Designing a minibinder against a Thorarchaeota exosome protein

The target is an exosome protein from a Thorarchaeota archaeon, possibly a single domain of it. Its site is largely a face of beta strands, bordered by loops and part of a helix, where arginines lie among aromatic, aliphatic and acidic side chains.

Target sequence: MPKGAAMPFIERVAARAYSRATEIVDRVRAAILNLFPEDLRDHVRTNTVRTEGYGQIPIVIVNAVISGKRIAQRTFHHLIGQMSQADRDWLSVSLDRRLDERCMLFLRVDKQEAYIGNIRLAKGPDVISVRVHIREYPRCDQEKVMRFLRETVRSVRQE

Starting binder, 86 residues: MDLKEELLEAIKGYKGDYNEQLFLLIDRLIDEHGEAALKNKGDPISDLINLLYIFYSQVEKGEKTKEDEKDAKEIEKKLRKLLKNR

Structure prediction before any mutation:
């Protein structure tokens, strides 16, 4: 392909949260689903993993994933559009710490705010971990993906 | 730099305070190995991931203890062992 013929695109958005022993798992799942556009929730696949960690401490993990170029893009735009301007500004200046060498963008969303339907970047450890997979052919070019992300975050209309 | 090495450097300075960079690195490591770790107990990476789950859950409460600092040093020790065995 000629240089610049293919743009990076969002292929997948995944969310993961731990369910504390004092939490109801169905409510954690609902908080996670609040991160996805209401009309796309039938496209979201969820699962719950129950296992034991170190010292036989129970670990309950709730996962949600949406895949597909158009609906993953809409989901990412929804996440950005629902953020406050302060959160969008913080995200913009911190993108280099959130994008890894696989072109996976990591966001930490406040779990308690998600329970009540808000999307806020977390300022503490009680989070829904959101991973946004950006596809770039033939391989992850982090500089190109970073430019794509900076433009996307700045251009998405606040909802 | 290798993700385990990045995590090791971030953990060295941990004093029980919330550190967003540290938790982003933990999120990356869990994402890379998490499901395999849940199925394959006894594997050194799996043991590290399970320790990180416990550590992450304790820090999730926002309470800082001397045990949090001890847990960070145990994670550091396991990371050094994994890097040595590579």
């Amino acid at each position: 392909m000629p240089k610049g013929a293919a743009m990076p695109f969002i292929e997948r958005v995944a969310a993961r949260a731990y369910s504390r022993a004092t939490e109801i798992v169905d409510r954690v799942r609902a908080a996670i689903l609040n991160l996805f556009p209401e009309d796309l929730r039938d496209h979201v696949r969820t699962n719950t993993v129950r296992t034991e960690g170190y010292g036989q401490i129970p670990i309950v993990i709730v996962n949600a994933v949406i895949s597909g170029k158009r609906i993953a893009q809409r989901t990412f735009h929804h996440l950005i559009g629902q953020m406050s301007q302060a959160d969008r500004d913080w995200l913009s200046v911190s993108l280099d710490r959130r994008l890894d060498e696989r072109c996976m963008l990591f966001l930490r969303v406040d779990k308690q705010e998600a329970y009540i339907g808000n999307i806020r970047l977390a300022k503490g450890p009680d989070v829904i971990s959101v991973r946004v997979h950006i596809r770039e052919y033939p391989r992850c070019d982090q500089e190109k993906v970073m430019r794509f992300l900076r433009e996307t975050v700045r251009s998405v209309r606040q909802e | 730099m290798d993700l385990k090495e990045e995590l090791l450097e971030a953990i060295k300075g941990y004093k029980g305070d919330y550190n967003e960079q540290l938790f982003l690195l933990i999120d990356r490591l869990i994402d890379e190995h998490g499901e395999a770790a849940l199925k394959n107990k006894g594997d050194p990476i799996s043991d590290l991931i399970n320790l990180l789950y416990i550590f992450y859950s304790q820090v999730e409460k926002g309470e800082k203890t001397k045990e949090d600092e001890k847990d960070a040093k145990e994670i550091e020790k396991k990371l050094r062992k994994l890097l040595k065995n590579r």

Nothing here has been assayed; all structures and effects on binding are computed. Each mutant is made from, and compared with, the best binder so far, called the working design. Swaps are always in the binder, which initially meets the target mostly through helices 2 and 4.

Mutant 1. Gly62Leu replaces a loop glycine, just past helix 4, that has no stable contact with the target. The binder ends up with weaker predicted binding. No reliable complex emerges, and the contacts do not explain why; the turn may need glycine's backbone freedom.

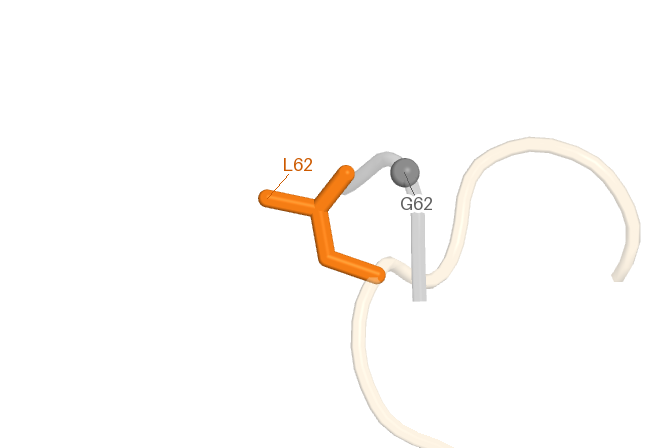
Gly62Leu overlaid on the earlier pose, with the old side chain gray and the new one orange; target residues, blue in these close-ups, are too distant to appear. Throughout, dashed lines are the polar contacts of just the one model drawn; the text goes by what most predictions agree on, which may be fewer bonds.

Mutant 2. In Glu20Leu + Asp27Leu + Lys78Met, helix 2 gives up the salt bridges from Glu20 to target Arg97 and Arg98 and from Asp27 to target Arg108. Asp27 also rests on target Phe106, and Lys78, in helix 5, hydrogen-bonds to target Tyr54. The variant is predicted to reduce affinity. Its placement is uncertain. Greasy side chains probably leave the arginines without partners, though no swap is tested separately.

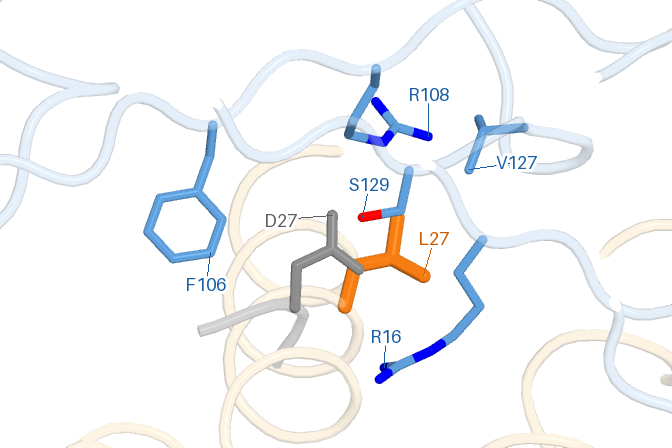
Asp27Leu with target Arg16, Phe106, Arg108, Val127 and Ser129.

Mutant 3. Glu20Gln + Tyr53Met + Val59Phe neutralizes the partner of target Arg97 and Arg98 and alters helix 4, where Tyr53 lies against target Tyr18 and Ile61, and Val59 against target Pro125. If these swaps are applied, binding is expected to go down. The model cannot settle on a pose. Lost charge, a lost ring or added bulk could each contribute.

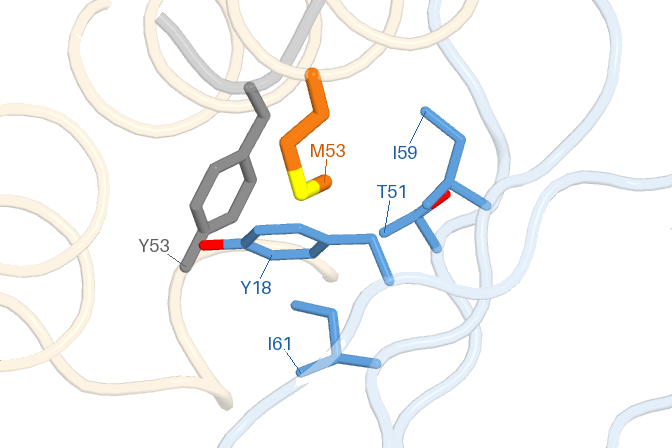
Tyr53Met with target Tyr18, Thr51, Ile59 and Ile61.

Mutant 4. Glu32Arg + Tyr56Glu + Glu60Ala redistributes charge. Glu32, in helix 2, grazes target Arg102. In helix 4, Tyr56 hydrogen-bonds to target Arg108, while Glu60 pairs with target Arg20 and presses against Pro125 and the like-charged Asp126. The binder ends up binding better in the prediction, and this becomes the working design. Arg32 forms a salt bridge with target Glu101, despite the nearby Arg102; Glu56 forms one with target Arg108; and Ala60 keeps the Pro125 contact. Better charge matching plausibly outweighs the lost Arg20 pairing, but the credit belongs to the set.

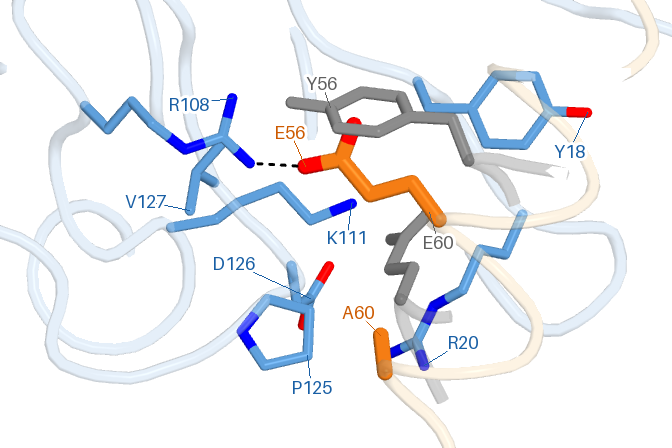
Glu60Ala and Tyr56Glu with target residues including Arg20, Arg108, Pro125 and Asp126.

Mutant 5. Gln21Leu changes a helix 2 residue that leans on target Arg97. The swap is computed to reduce affinity sharply. No trustworthy pose results. A polar amide may suit the arginine's surroundings better than leucine, although this contact hardly explains so large a loss.

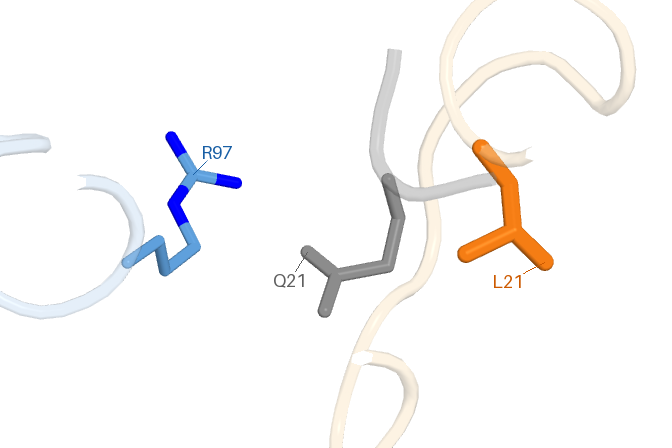
Gln21Leu with target Arg97.

Mutant 6. Tyr53Glu puts an acid in place of the helix 4 ring that sits against target Tyr18. With this swap, predicted binding falls steeply. The binder has no dependable placement. Glutamate probably cannot replace ring-to-ring packing, and its charge would be costly to bury.

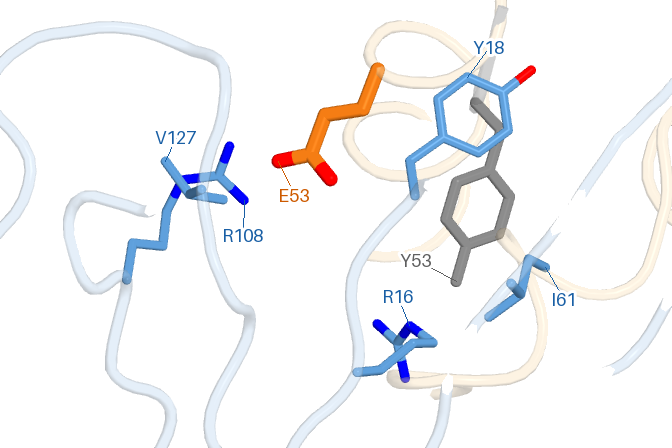
Tyr53Glu overlaid on the earlier pose, with target Arg16, Tyr18, Ile61, Arg108 and Val127.

Mutant 7. Leu24Phe + Tyr53Glu + Glu56Ser alters Leu24, in helix 2 against target Arg98, Phe106 and Arg108, along with Tyr53 against target Tyr18 and the Glu56 salt bridge to target Arg108. The binder ends up with much weaker modelled binding. Again the complex is unresolved. Tyr53Glu causes a large loss alone, so the other swaps cannot be judged here.

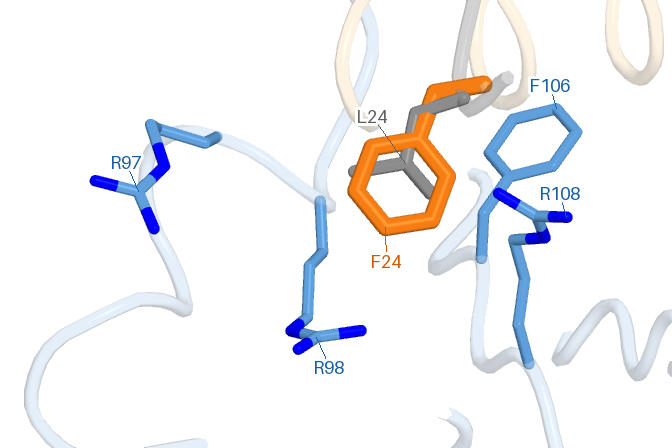
Leu24Phe with target Arg97, Arg98, Phe106 and Arg108.

Mutant 8. Tyr18Leu changes the binder's own Tyr18, a loop residue that hydrogen-bonds to target Arg108 and lies along target Lys123, Gly124 and Pro125. This is predicted to be an affinity-reducing change. Leu18 makes no lasting contact, and the interface rearranges, with binder Glu20 now touching target Trp90 and Lys123. Leucine lacks the hydroxyl and broad ring that likely anchor this edge.

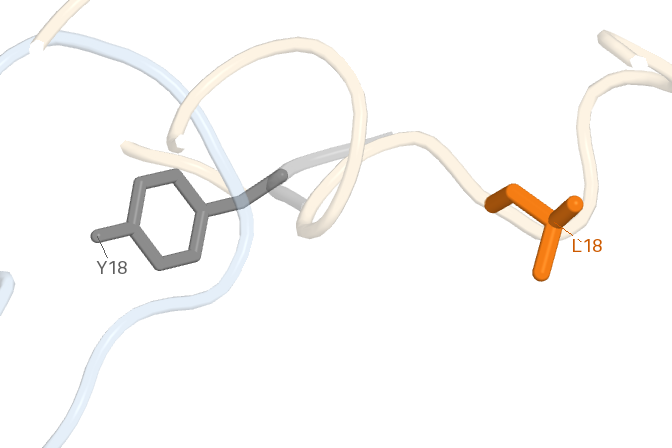
Tyr18Leu, with the old binder overlaid on the new pose and no target residue near enough to draw.

Mutant 9. Leu24Asp introduces an acid where leucine nestles among target Arg98, Phe106 and Arg108. If it is applied, computed binding goes down. No convincing pose is found. Despite the neighboring positive charges, this spot probably calls for nonpolar packing against the phenylalanine and the arginines' carbon stems.

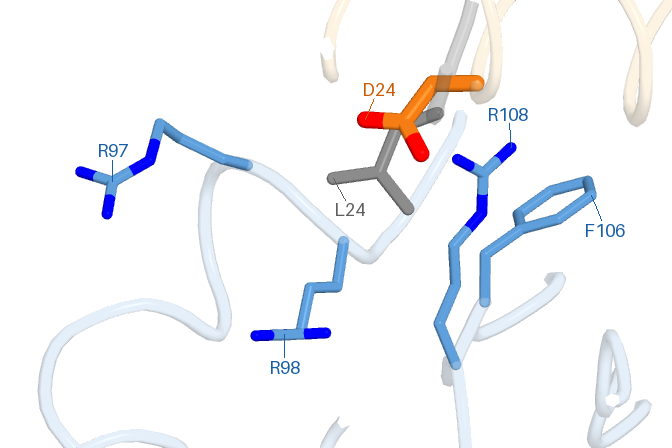
Leu24Asp with target Arg97, Arg98, Phe106 and Arg108.

Mutant 10. Leu24Thr + Tyr53Lys + Leu82Arg replaces the same leucine, the ring facing target Tyr18, and a helix 5 residue with no persistent target contact. The binder is predicted to end up binding worse. Thr24 hydrogen-bonds to target Arg108 but no longer packs on Phe106, Lys53 lies against target Ile59 instead of Tyr18, and Arg82 stays out of the interface. Lost packing on the aromatics is a likely cause, though the swaps cannot be separated.

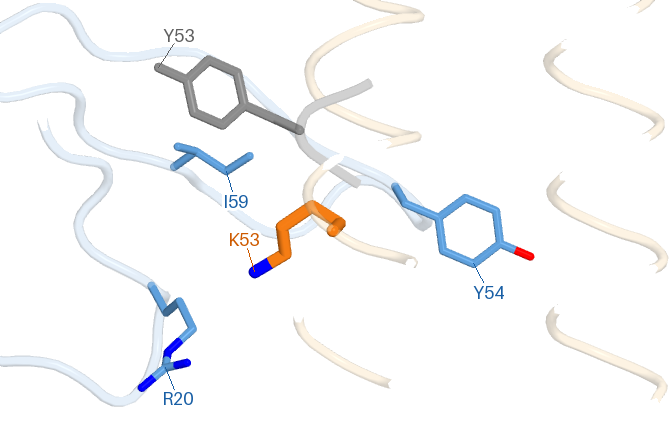
Tyr53Lys, with the old binder overlaid on the new pose, and target Arg20, Tyr54 and Ile59.

Mutant 11. Arg28Leu removes a helix 2 arginine that lies against target Asp100 and Phe106 and forms a salt bridge with target Glu101. The variant is predicted to lower affinity greatly. Its pose is unreliable. Leucine might still cover the phenylalanine, but offers the acidic loop no counter-charge.

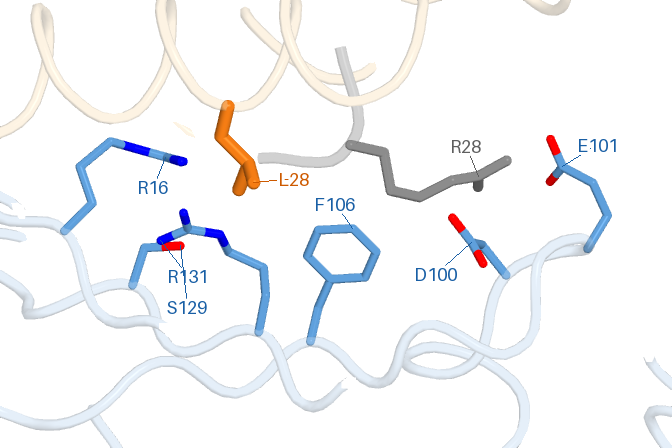
Arg28Leu overlaid on the earlier pose, with target residues including Asp100, Glu101 and Phe106.

Mutant 12. Glu20Tyr replaces the helix 2 acid that, in the working design, pairs with target Arg98. If this swap is made, binding is expected to drop sharply. The model gives no firm arrangement. Every mutant that removes this charge fares worse, suggesting that the salt bridge matters, though tyrosine's bulk may add to the loss.

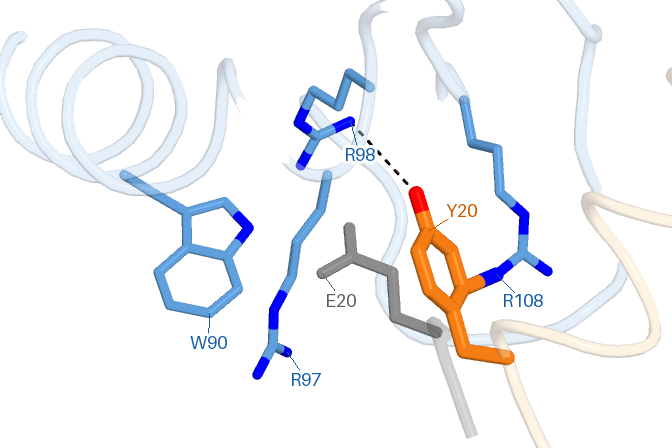
Glu20Tyr with target Trp90, Arg97, Arg98 and Arg108.

Mutant 13. Arg28Glu reverses the charge that meets target Asp100 and Glu101 beside Phe106. The binder ends up with far weaker predicted binding. It cannot be placed with confidence. Glutamate would likely repel the loop, and since neutral leucine also does badly, the positive charge itself seems needed.

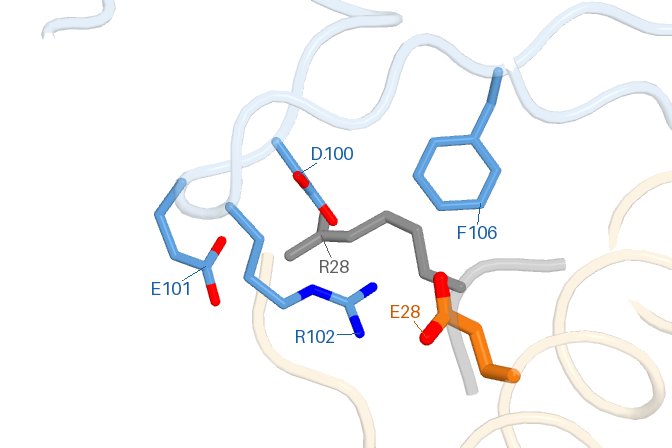
Arg28Glu with target Asp100, Glu101, Arg102 and Phe106.

Mutant 14. Tyr53His puts a smaller ring at the helix 4 position facing target Tyr18. The swap is predicted to enhance affinity and joins the working design. His53 hydrogen-bonds to target Tyr18 and packs against it and Ile61. Binder Glu56 gains a salt bridge to target Arg16 and a hydrogen bond to target Tyr18, while some outlying contacts, such as binder Lys41 with target Glu52, disappear. Unlike methionine, glutamate or lysine, histidine keeps a flat ring, and its compact, polar shape may let the helix seat better.

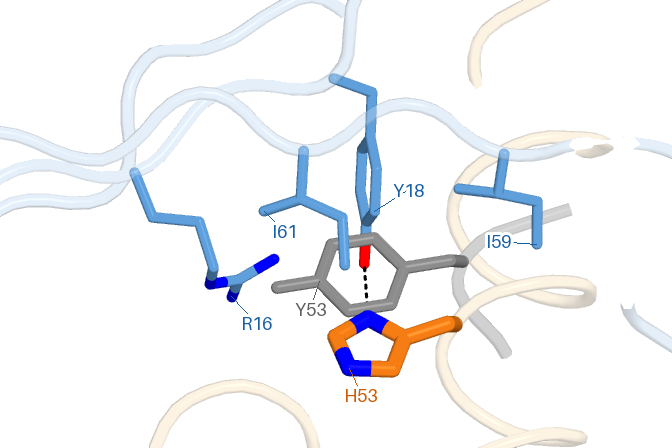
Tyr53His with target Arg16, Tyr18, Ile59 and Ile61.

Mutant 15. Lys61Ala shortens a residue at the end of helix 4 that has no consistent target contact. With it, predicted binding goes up greatly, and the swap is kept. Ala61 only brushes target Arg20, binder Ala60 now rests on target Asp126, and binder Lys78 leaves target Tyr54. These small shifts do not explain the size of the gain; removing a positive charge near Arg20 may help.

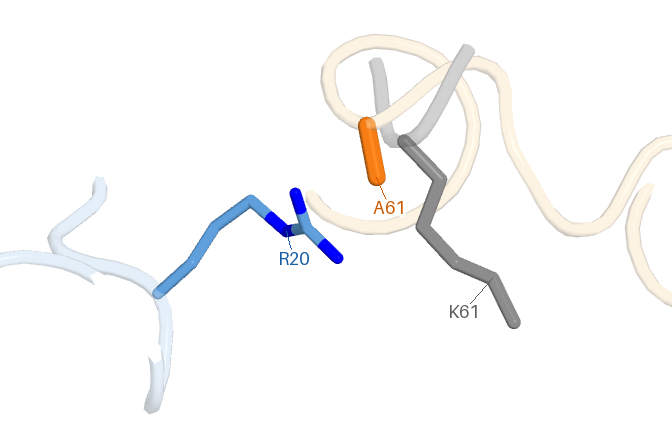
Lys61Ala with target Arg20.

The best design overall carries Glu32Arg + Tyr53His + Tyr56Glu + Glu60Ala + Lys61Ala. It has a confidently modelled interface and is predicted to bind far better than the starting binder.

Final sequence: MDLKEELLEAIKGYKGDYNEQLFLLIDRLIDRHGEAALKNKGDPISDLINLLHIFESQVAAGEKTKEDEKDAKEIEKKLRKLLKNR

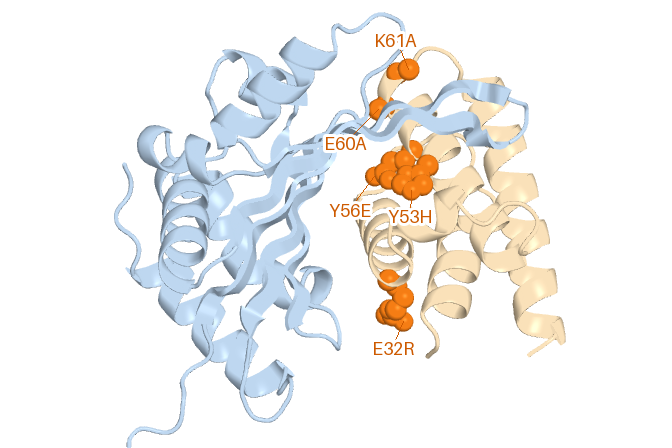
The whole final complex, with the target pale blue, the binder pale orange and side chains that differ from the start as orange spheres.

Against this target, the predictions favor charges matched to their immediate neighbors. Binder acids at 20, 27, 31 and 56 meet the target's arginines: Glu20 pairs with Arg98, Asp27 and Glu56 with Arg16 and Arg108, and Asp31 with Arg102 and Arg131. Of these, only position 20 is probed alone. The target's Asp100 and Glu101 call for binder Arg28, with Arg32 alongside.

Between the charges, the predictions favor leucine at binder position 24 over target Phe106, tyrosine at 18 along the target loop from Lys123 to Pro125, and a ring at 53, preferably histidine, against target Tyr18. Alanine suits 61 and, as part of a set, 60. They disfavor acids at 24, 28 or 53, and leucine in place of binder Tyr18, Gln21, Arg28 or Gly62.